A helical minibinder against a clostridial Tubby C 2 family protein

The target, a Tubby C 2 family protein from Clostridium or one domain of it: MKYILNPRLNSTEPFLLIKDEMGDVCYQIAIPKVAIGEKFYFEDANGNKLFKLKRKLLHVNNTFIIERANEYYGRVKKHVCDSLTEHFDIDTPYGELIAKGDFDDYDFAFYYEDNNIAAKVSKGNCDREENYIVDVIDFNDDGFILACAVIIDIIVHLEEDL

The 65-residue starting binder: GLEEVKKELMEKMKKMSAREALVVNFIIGDRFNEEKIKKGRPLTDEEKEEVLKEIIKEIEEKKKQ

Structure prediction before any mutation:
């Protein structure tokens, strides 16, 4: 199933809408005032909280913990390599994934250990919009993969000055 | 107080793109963590307030450029 994310739009809250190809909102990201500097909420279209997205302390690499119902559910960790292609290691409830490709150009995928593809990320086709498409191909929890894609986008853009 | 600074910050974040707001929230968390490590304890509300005031000032200075 394909999802469209447009990180350049902001309507009324500092949140990201995640839509299907019909334009219907499927998921959203929220940062309530109480969560500032602490976490993000990944929510369904009705605003029900599905995941908490939190930075893990005491790690050398950028690491985010994904929680469901206040319990560990998954992890996104940037793999830092001195001279090789960077990638992200992802723990999921359904096994480990590796995200690799060109993160700056939205040309990457989530791979299982056997190199089968769980999901692909590509540039959107809209003129002058910096949207991207996440195509969930073979994974049991679309919301989880979308949360991972958003986390990766945040980590890639952390070097921007305020 | 801290709640008033949070309100001011939220108003500035609403004027950003979704990506910029999400990145700013992560940067705030990073600075809270850096201060917590320096002090060897959790931050007080006053210390959190000072971090947020610095972030707001940086956002305002970036707009002038």

The binder's second helix lies across a hydrophobic patch formed by target I31, F40, F64, I154 and L158, bordered by R55 and D153. Its first helix meets the target loop carrying K33 and I36, and its third reaches the target's C terminus. All structures described here, and all gains, losses and ties, come from computation rather than measurement.

The first mutant has K to E at position 7 and M to Y at position 10. Binder K7 grazes target K33, and M10 rests against target K33 and I36. The pair is predicted to be tolerated, without gain, and is not kept. E7 forms a salt bridge with target K33, while Y10 hydrogen-bonds to target E13 and the I31 backbone. Lost contacts between the first helix and target I36 may offset these additions.

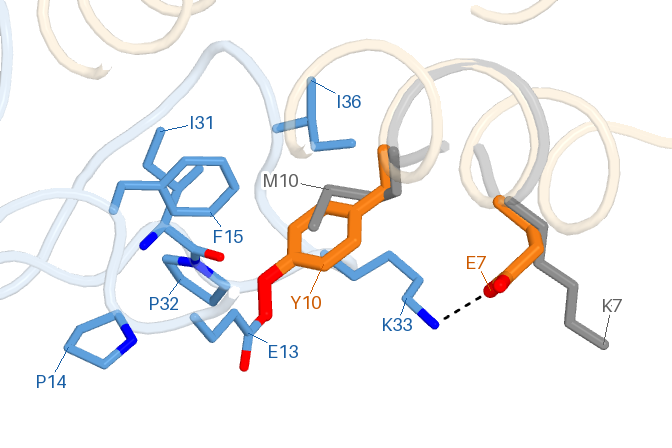
M to Y at position 10 and K to E at position 7 near target E13, F15, I31 and K33, with old side chains gray, new ones orange and target residues blue. Dashes in these pictures mark polar contacts in a single prediction; some don't hold up in repeat predictions, and the text doesn't count them.

Next come S to G at position 17, which touches target R8, and A to P at position 18, whose backbone hydrogen-bonds to target P7. The modelled interaction gets weaker. G17 almost loses R8, and the backbone bond disappears, plausibly because proline has no amide hydrogen to donate.

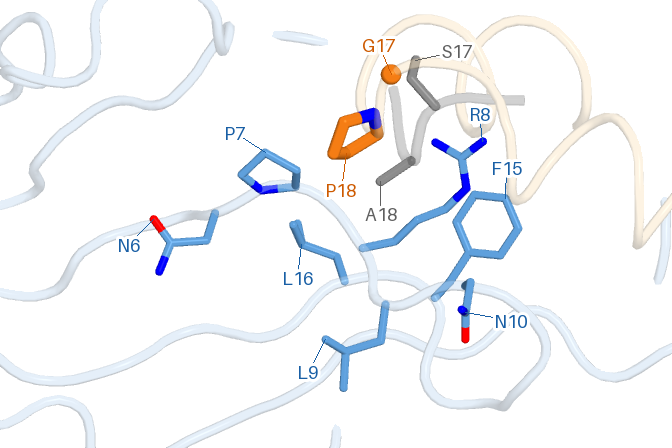
A to P at position 18 and S to G at position 17 beside target P7, R8 and L16.

E to V at position 3 replaces the salt-bridge partner of target K33, and F to H at position 32 changes a ring lying against target G37. Predicted affinity stays about level, and the starting design is retained. Neither new residue holds a steady contact, so both original contacts appear dispensable.

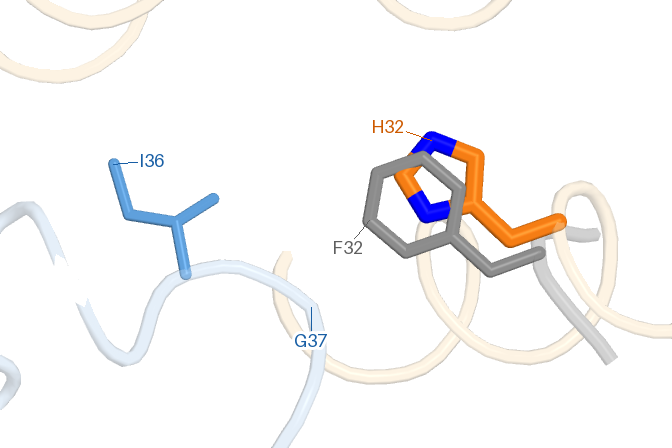
F to H at position 32 near target I36 and G37.

Another mutant has N to H at positions 25 and 33. Binder N25 touches target I31, I36 and F40 and hydrogen-bonds to the backbone of G37 and K39; binder N33 touches target L57. It comes out behind in the prediction. H33 adds a hydrogen bond, and H25 keeps the backbone bonds but leaves F40, so the ring may fit this niche poorly.

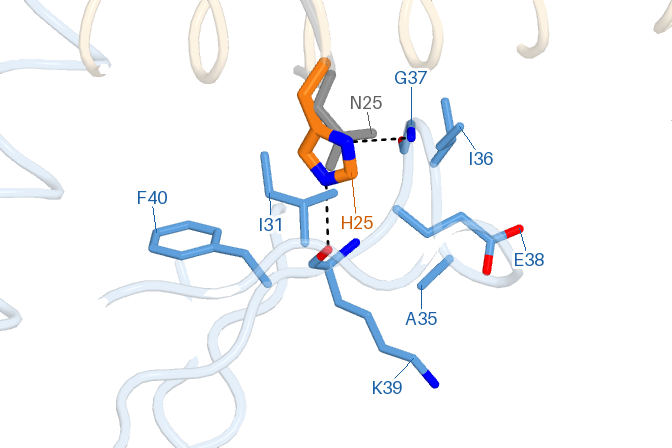
N to H at position 25 among target I31, G37, K39 and F40.

L to E at position 22 and F to Q at position 26 alter the middle of the second helix. L22 sits against target I31, F40 and I154, and F26 against target R55, F64, I154 and L158. Predicted affinity falls steeply, and the binder cannot be placed reliably. Burying a carboxylate among hydrophobic groups is a likely cost, though the glutamine may contribute.

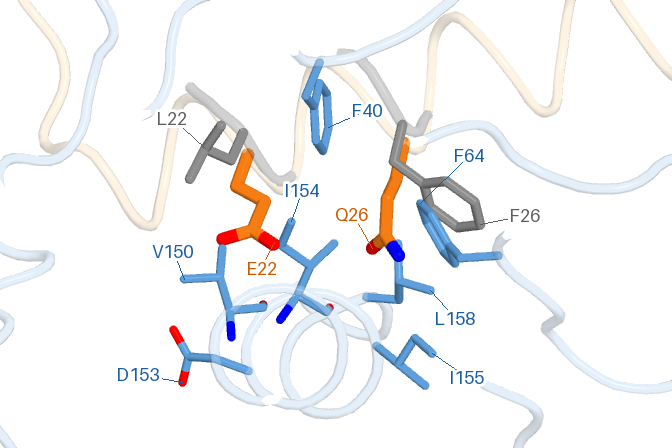
L to E at position 22 and F to Q at position 26, overlaid on the earlier design's pose, near target F40, F64, I154 and L158.

M to K at position 13 accompanies M to H at position 16. These methionines only brush target I31 and N10, respectively. The combination is predicted to be severely damaging and yields no trustworthy complex. Such faint contacts do not explain the result; the methionines may support the binder's own fold.

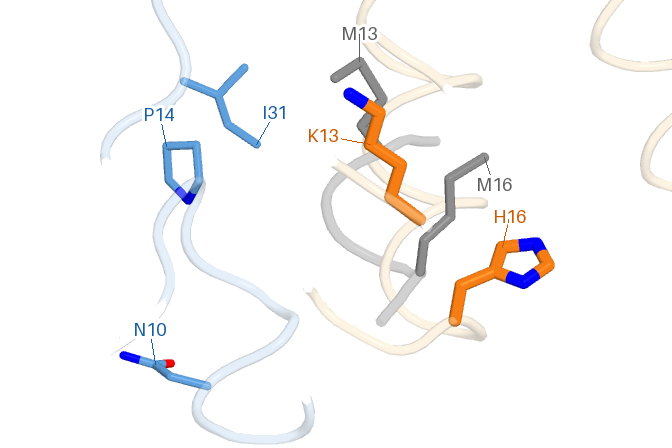
M to K at position 13 and M to H at position 16 near target N10, P14 and I31.

M to I at position 13, at the edge of target I31, is paired with N to I at position 25, the hydrogen-bond partner of target G37 and K39. The modelled interaction gets much weaker, and its geometry is uncertain. An isoleucine side chain cannot supply those bonds, although the substitution at 13 may share responsibility.

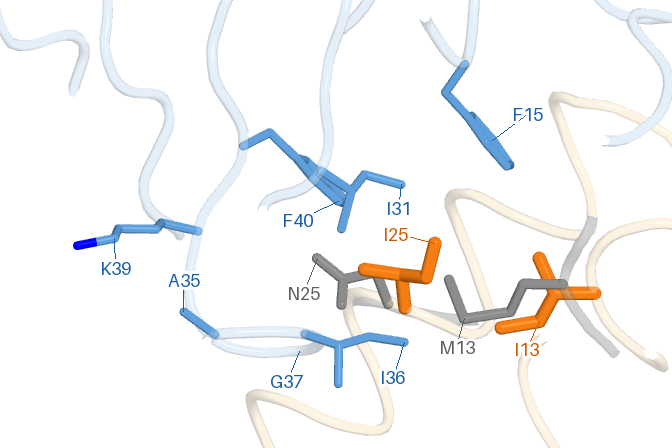
N to I at position 25 and M to I at position 13 near target I31, G37, K39 and F40.

K to Y at position 6 and I to N at position 28 change two neighbors of target I36; K6 also touches target K33, and I28 target G37. The mutant comes out behind in the prediction. Both new residues keep only I36, and asparagine probably offers this loop a poorer nonpolar surface than isoleucine.

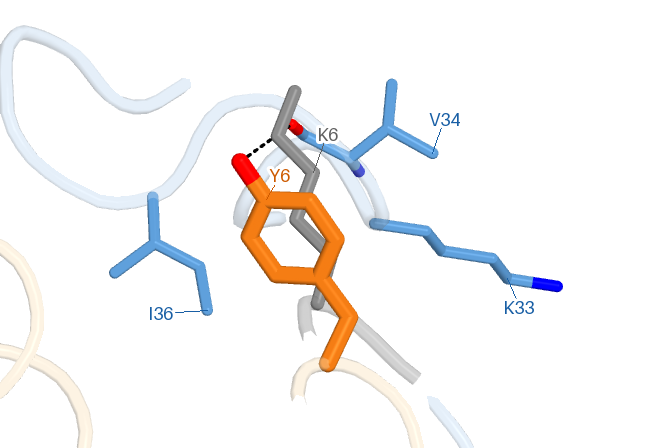
K to Y at position 6 beside target K33, V34 and I36.

L to V at position 22 shortens the side chain facing target I31, F40 and I154. With it comes K to M at position 62, where lysine hydrogen-bonds to the target D161 backbone and touches L162. Predicted affinity falls sharply, with no dependable placement. Valine may underfill the hydrophobic patch, but its effect cannot be separated from that of M62.

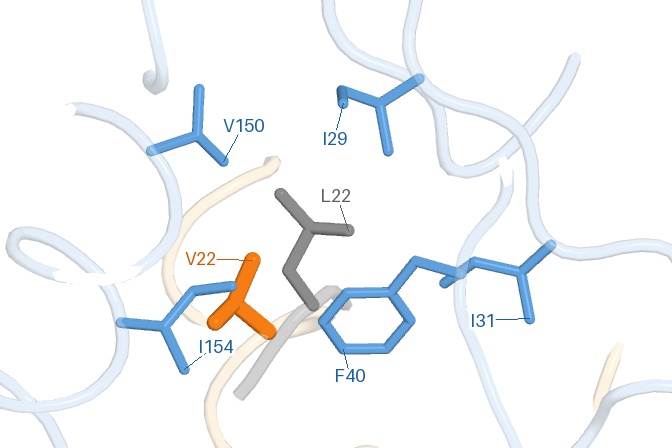
L to V at position 22, overlaid on the earlier design's pose, among target I31, F40 and I154.

E to G at position 3, opposite target K33, joins R to N at position 19. Binder R19 forms salt bridges with target E130 and D153, hydrogen-bonds to Y106 and the P7 backbone, and touches H157. The modelled interaction gets weaker. N19 retains just a hydrogen bond to D153. Since the salt bridge at position 3 was dispensable earlier, losing arginine's reach and charge is the likelier cause.

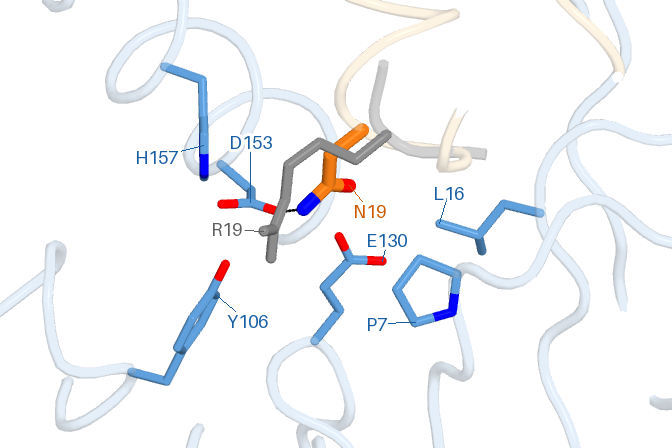
R to N at position 19 near target Y106, E130, D153 and H157.

M to H at position 16 is combined with A to T at position 21; the old residues graze target N10 and I31, respectively. This is predicted to be damaging. T21 makes fuller contact with I31 and H16 stays peripheral, while target E13, K33 and I36 lose contacts elsewhere. A small shift of the binder may be responsible.

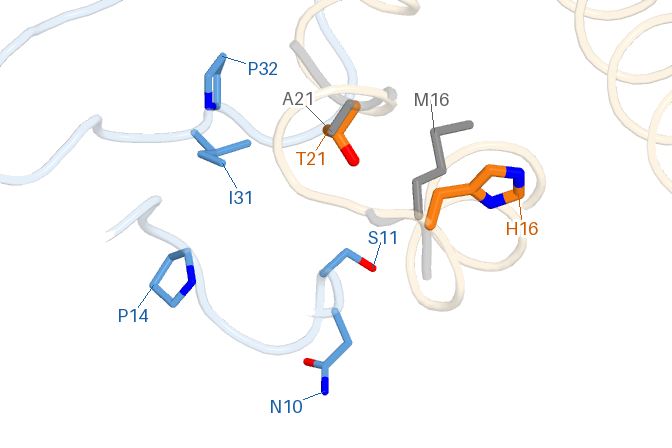
M to H at position 16 and A to T at position 21 near target N10, S11 and I31.

E to R at position 3 and K to E at position 62 reverse the charges facing target K33 and D161, respectively. The mutant comes out far behind in the prediction, with no credible binding arrangement. Each new side chain would face a like charge, so repulsion at either site is plausible.

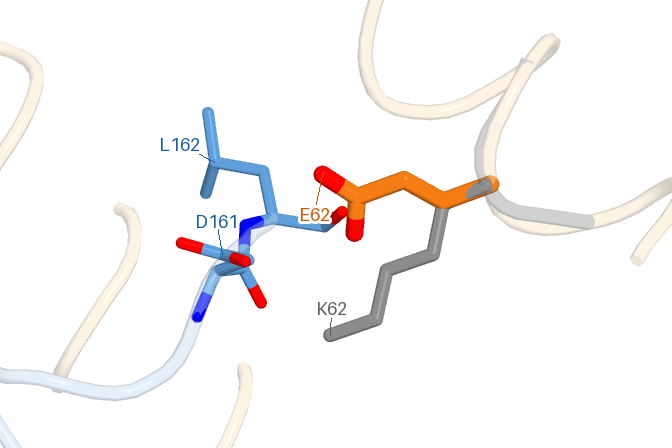
K to E at position 62, overlaid on the earlier design's pose, beside target D161 and L162.

M to L at position 13, near target I31, comes with F to R at position 26, against target R55, F64, I154 and L158. Predicted affinity is essentially unchanged, and neither is adopted. L13 touches target F15. R26 keeps the ring's neighbors and hydrogen-bonds to target N62, perhaps offsetting its closeness to the positive R55. An aromatic ring seems unnecessary here.

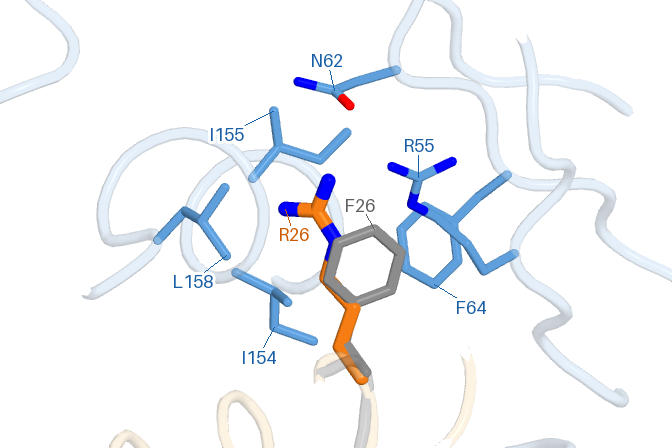
F to R at position 26 among target R55, N62, F64 and L158.

M to Y at position 10, beside target K33 and I36, returns with F to V at position 26, on the hydrophobic patch. The modelled interaction gets stronger, and this becomes the best design so far. Y10 hydrogen-bonds to target E13 and the I31 backbone and lies against F15. V26 keeps the old contacts and adds target F40, so a smaller side chain may seat the helix better. Tyrosine gave no net gain alongside E7, and neither substitution can claim the credit alone.

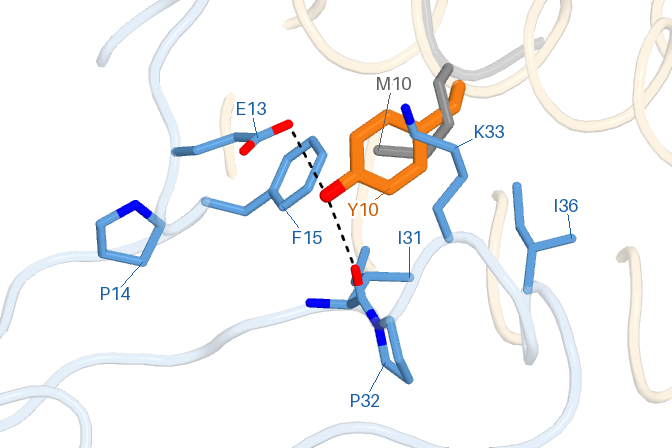
M to Y at position 10 among target E13, F15, I31 and K33.

On this background come K to E at position 6 and I to L at position 28. Both old residues touch target I36; K6 now also hydrogen-bonds to the target V34 backbone, and I28 touches target G37. The pair is predicted to be tolerated, but brings no advance and is dropped. E6 loses the hydrogen bond, apparently at little cost, while L28 preserves isoleucine's contacts.

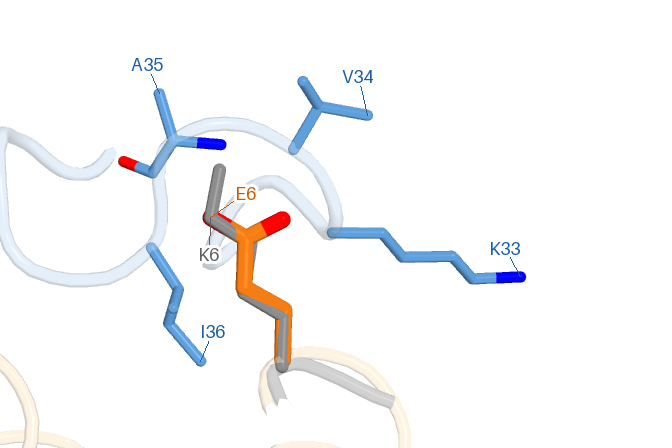
K to E at position 6 beside target K33, V34 and I36.

K to D at position 7, which skims target K33, is paired with D to S at position 30, the salt-bridge partner of target R55. Predicted affinity rises, and both are carried forward into the best design so far. D7 forms a salt bridge with K33, and S30 holds R55 through a hydrogen bond. Replacing a like charge with an opposite one may help, though E7 made the same bridge in a mutant that only tied.

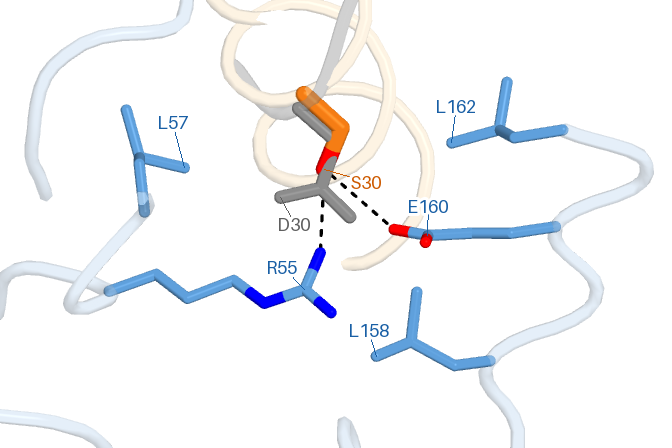
D to S at position 30 near target R55, L57 and L158.

L to N at position 52 and K to E at position 62 alter the third helix, where these residues now only graze target I36 and E159, respectively. The mutant comes out behind in the prediction. Neither new residue makes steady contact, and the first helix loses some of its grip on the target. Disturbed helix packing or repulsion from the acidic target tail could be involved.

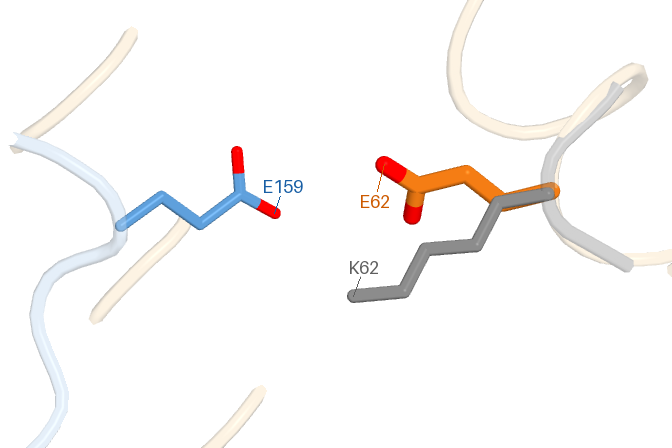
K to E at position 62 near target E159.

L to F at position 9, against target I36, accompanies R to A at position 19, which engages target P7, Y106, D153 and H157. The combination is predicted to be strongly damaging. F9 loses I36, and A19 keeps only its contacts with P7. As with asparagine at 19, loss of the arginine network is a likely cause, here possibly compounded by F9.

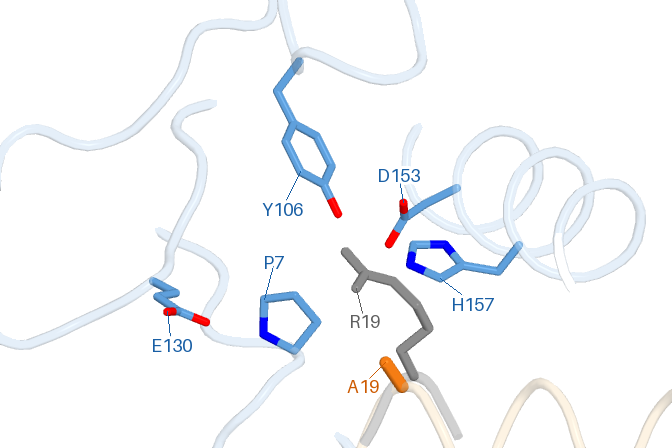
R to A at position 19 near target P7, Y106, D153 and H157.

Y to H at position 10 comes with N to T at position 25. Y10 hydrogen-bonds to target E13 and the I31 backbone, and N25 to the backbone of target G37 and K39. The modelled interaction gets weaker. H10 preserves its hydrogen bonds, whereas T25 loses them, which points tentatively to position 25. The first helix also loses contact with target V34.

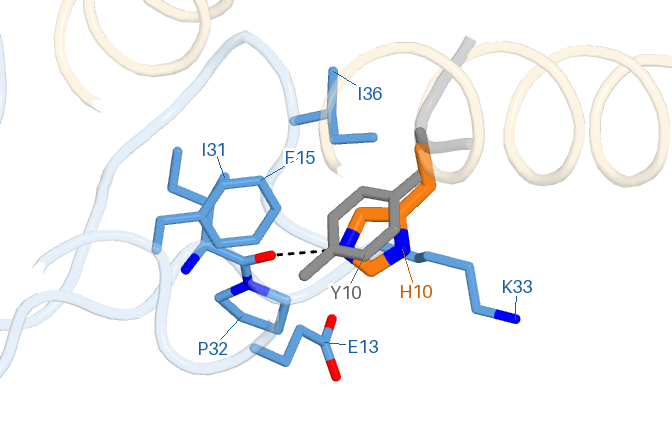
Y to H at position 10 among target E13, F15, I31 and K33.

The best design overall carries K to D at position 7, M to Y at position 10, F to V at position 26 and D to S at position 30. It comes out far ahead of the start in the prediction, with a confidently modelled interface. Its sequence: GLEEVKDELYEKMKKMSAREALVVNVIIGSRFNEEKIKKGRPLTDEEKEEVLKEIIKEIEEKKKQ

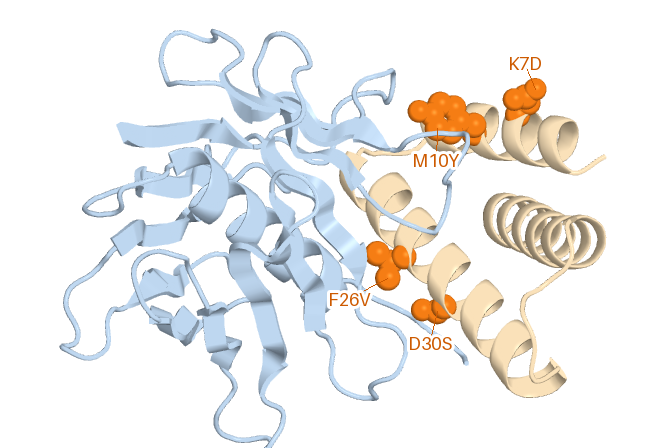
The final complex, with the target pale blue, the binder pale orange and side chains that differ from the start as orange spheres.

Because the substitutions come in pairs, preferences at single positions remain inferences. The predictions favor a second helix with leucine at 22 and valine at 23 on the hydrophobic patch, arginine at 19 reaching target D153, Y106 and H157, and asparagine at 25 bonding to the backbone of target G37 and K39. Alanine at 18 leaves a backbone amide free for target P7. Position 26 accepts varied side chains, with valine in the favored design, and position 28 suits an aliphatic one. Around this core, the predictions favor tyrosine at 10 toward target E13 and I31, aspartate at 7 opposite target K33, and serine at 30 beside target R55.

They disfavor mutants that shrink or charge position 22, shorten 19, replace the asparagine at 25 or put proline at 18. Lysine or isoleucine at 13, histidine at 16 and replacements of lysine at 62 also occur only in mutants predicted to bind more weakly, so even residues that hardly reach the target deserve caution.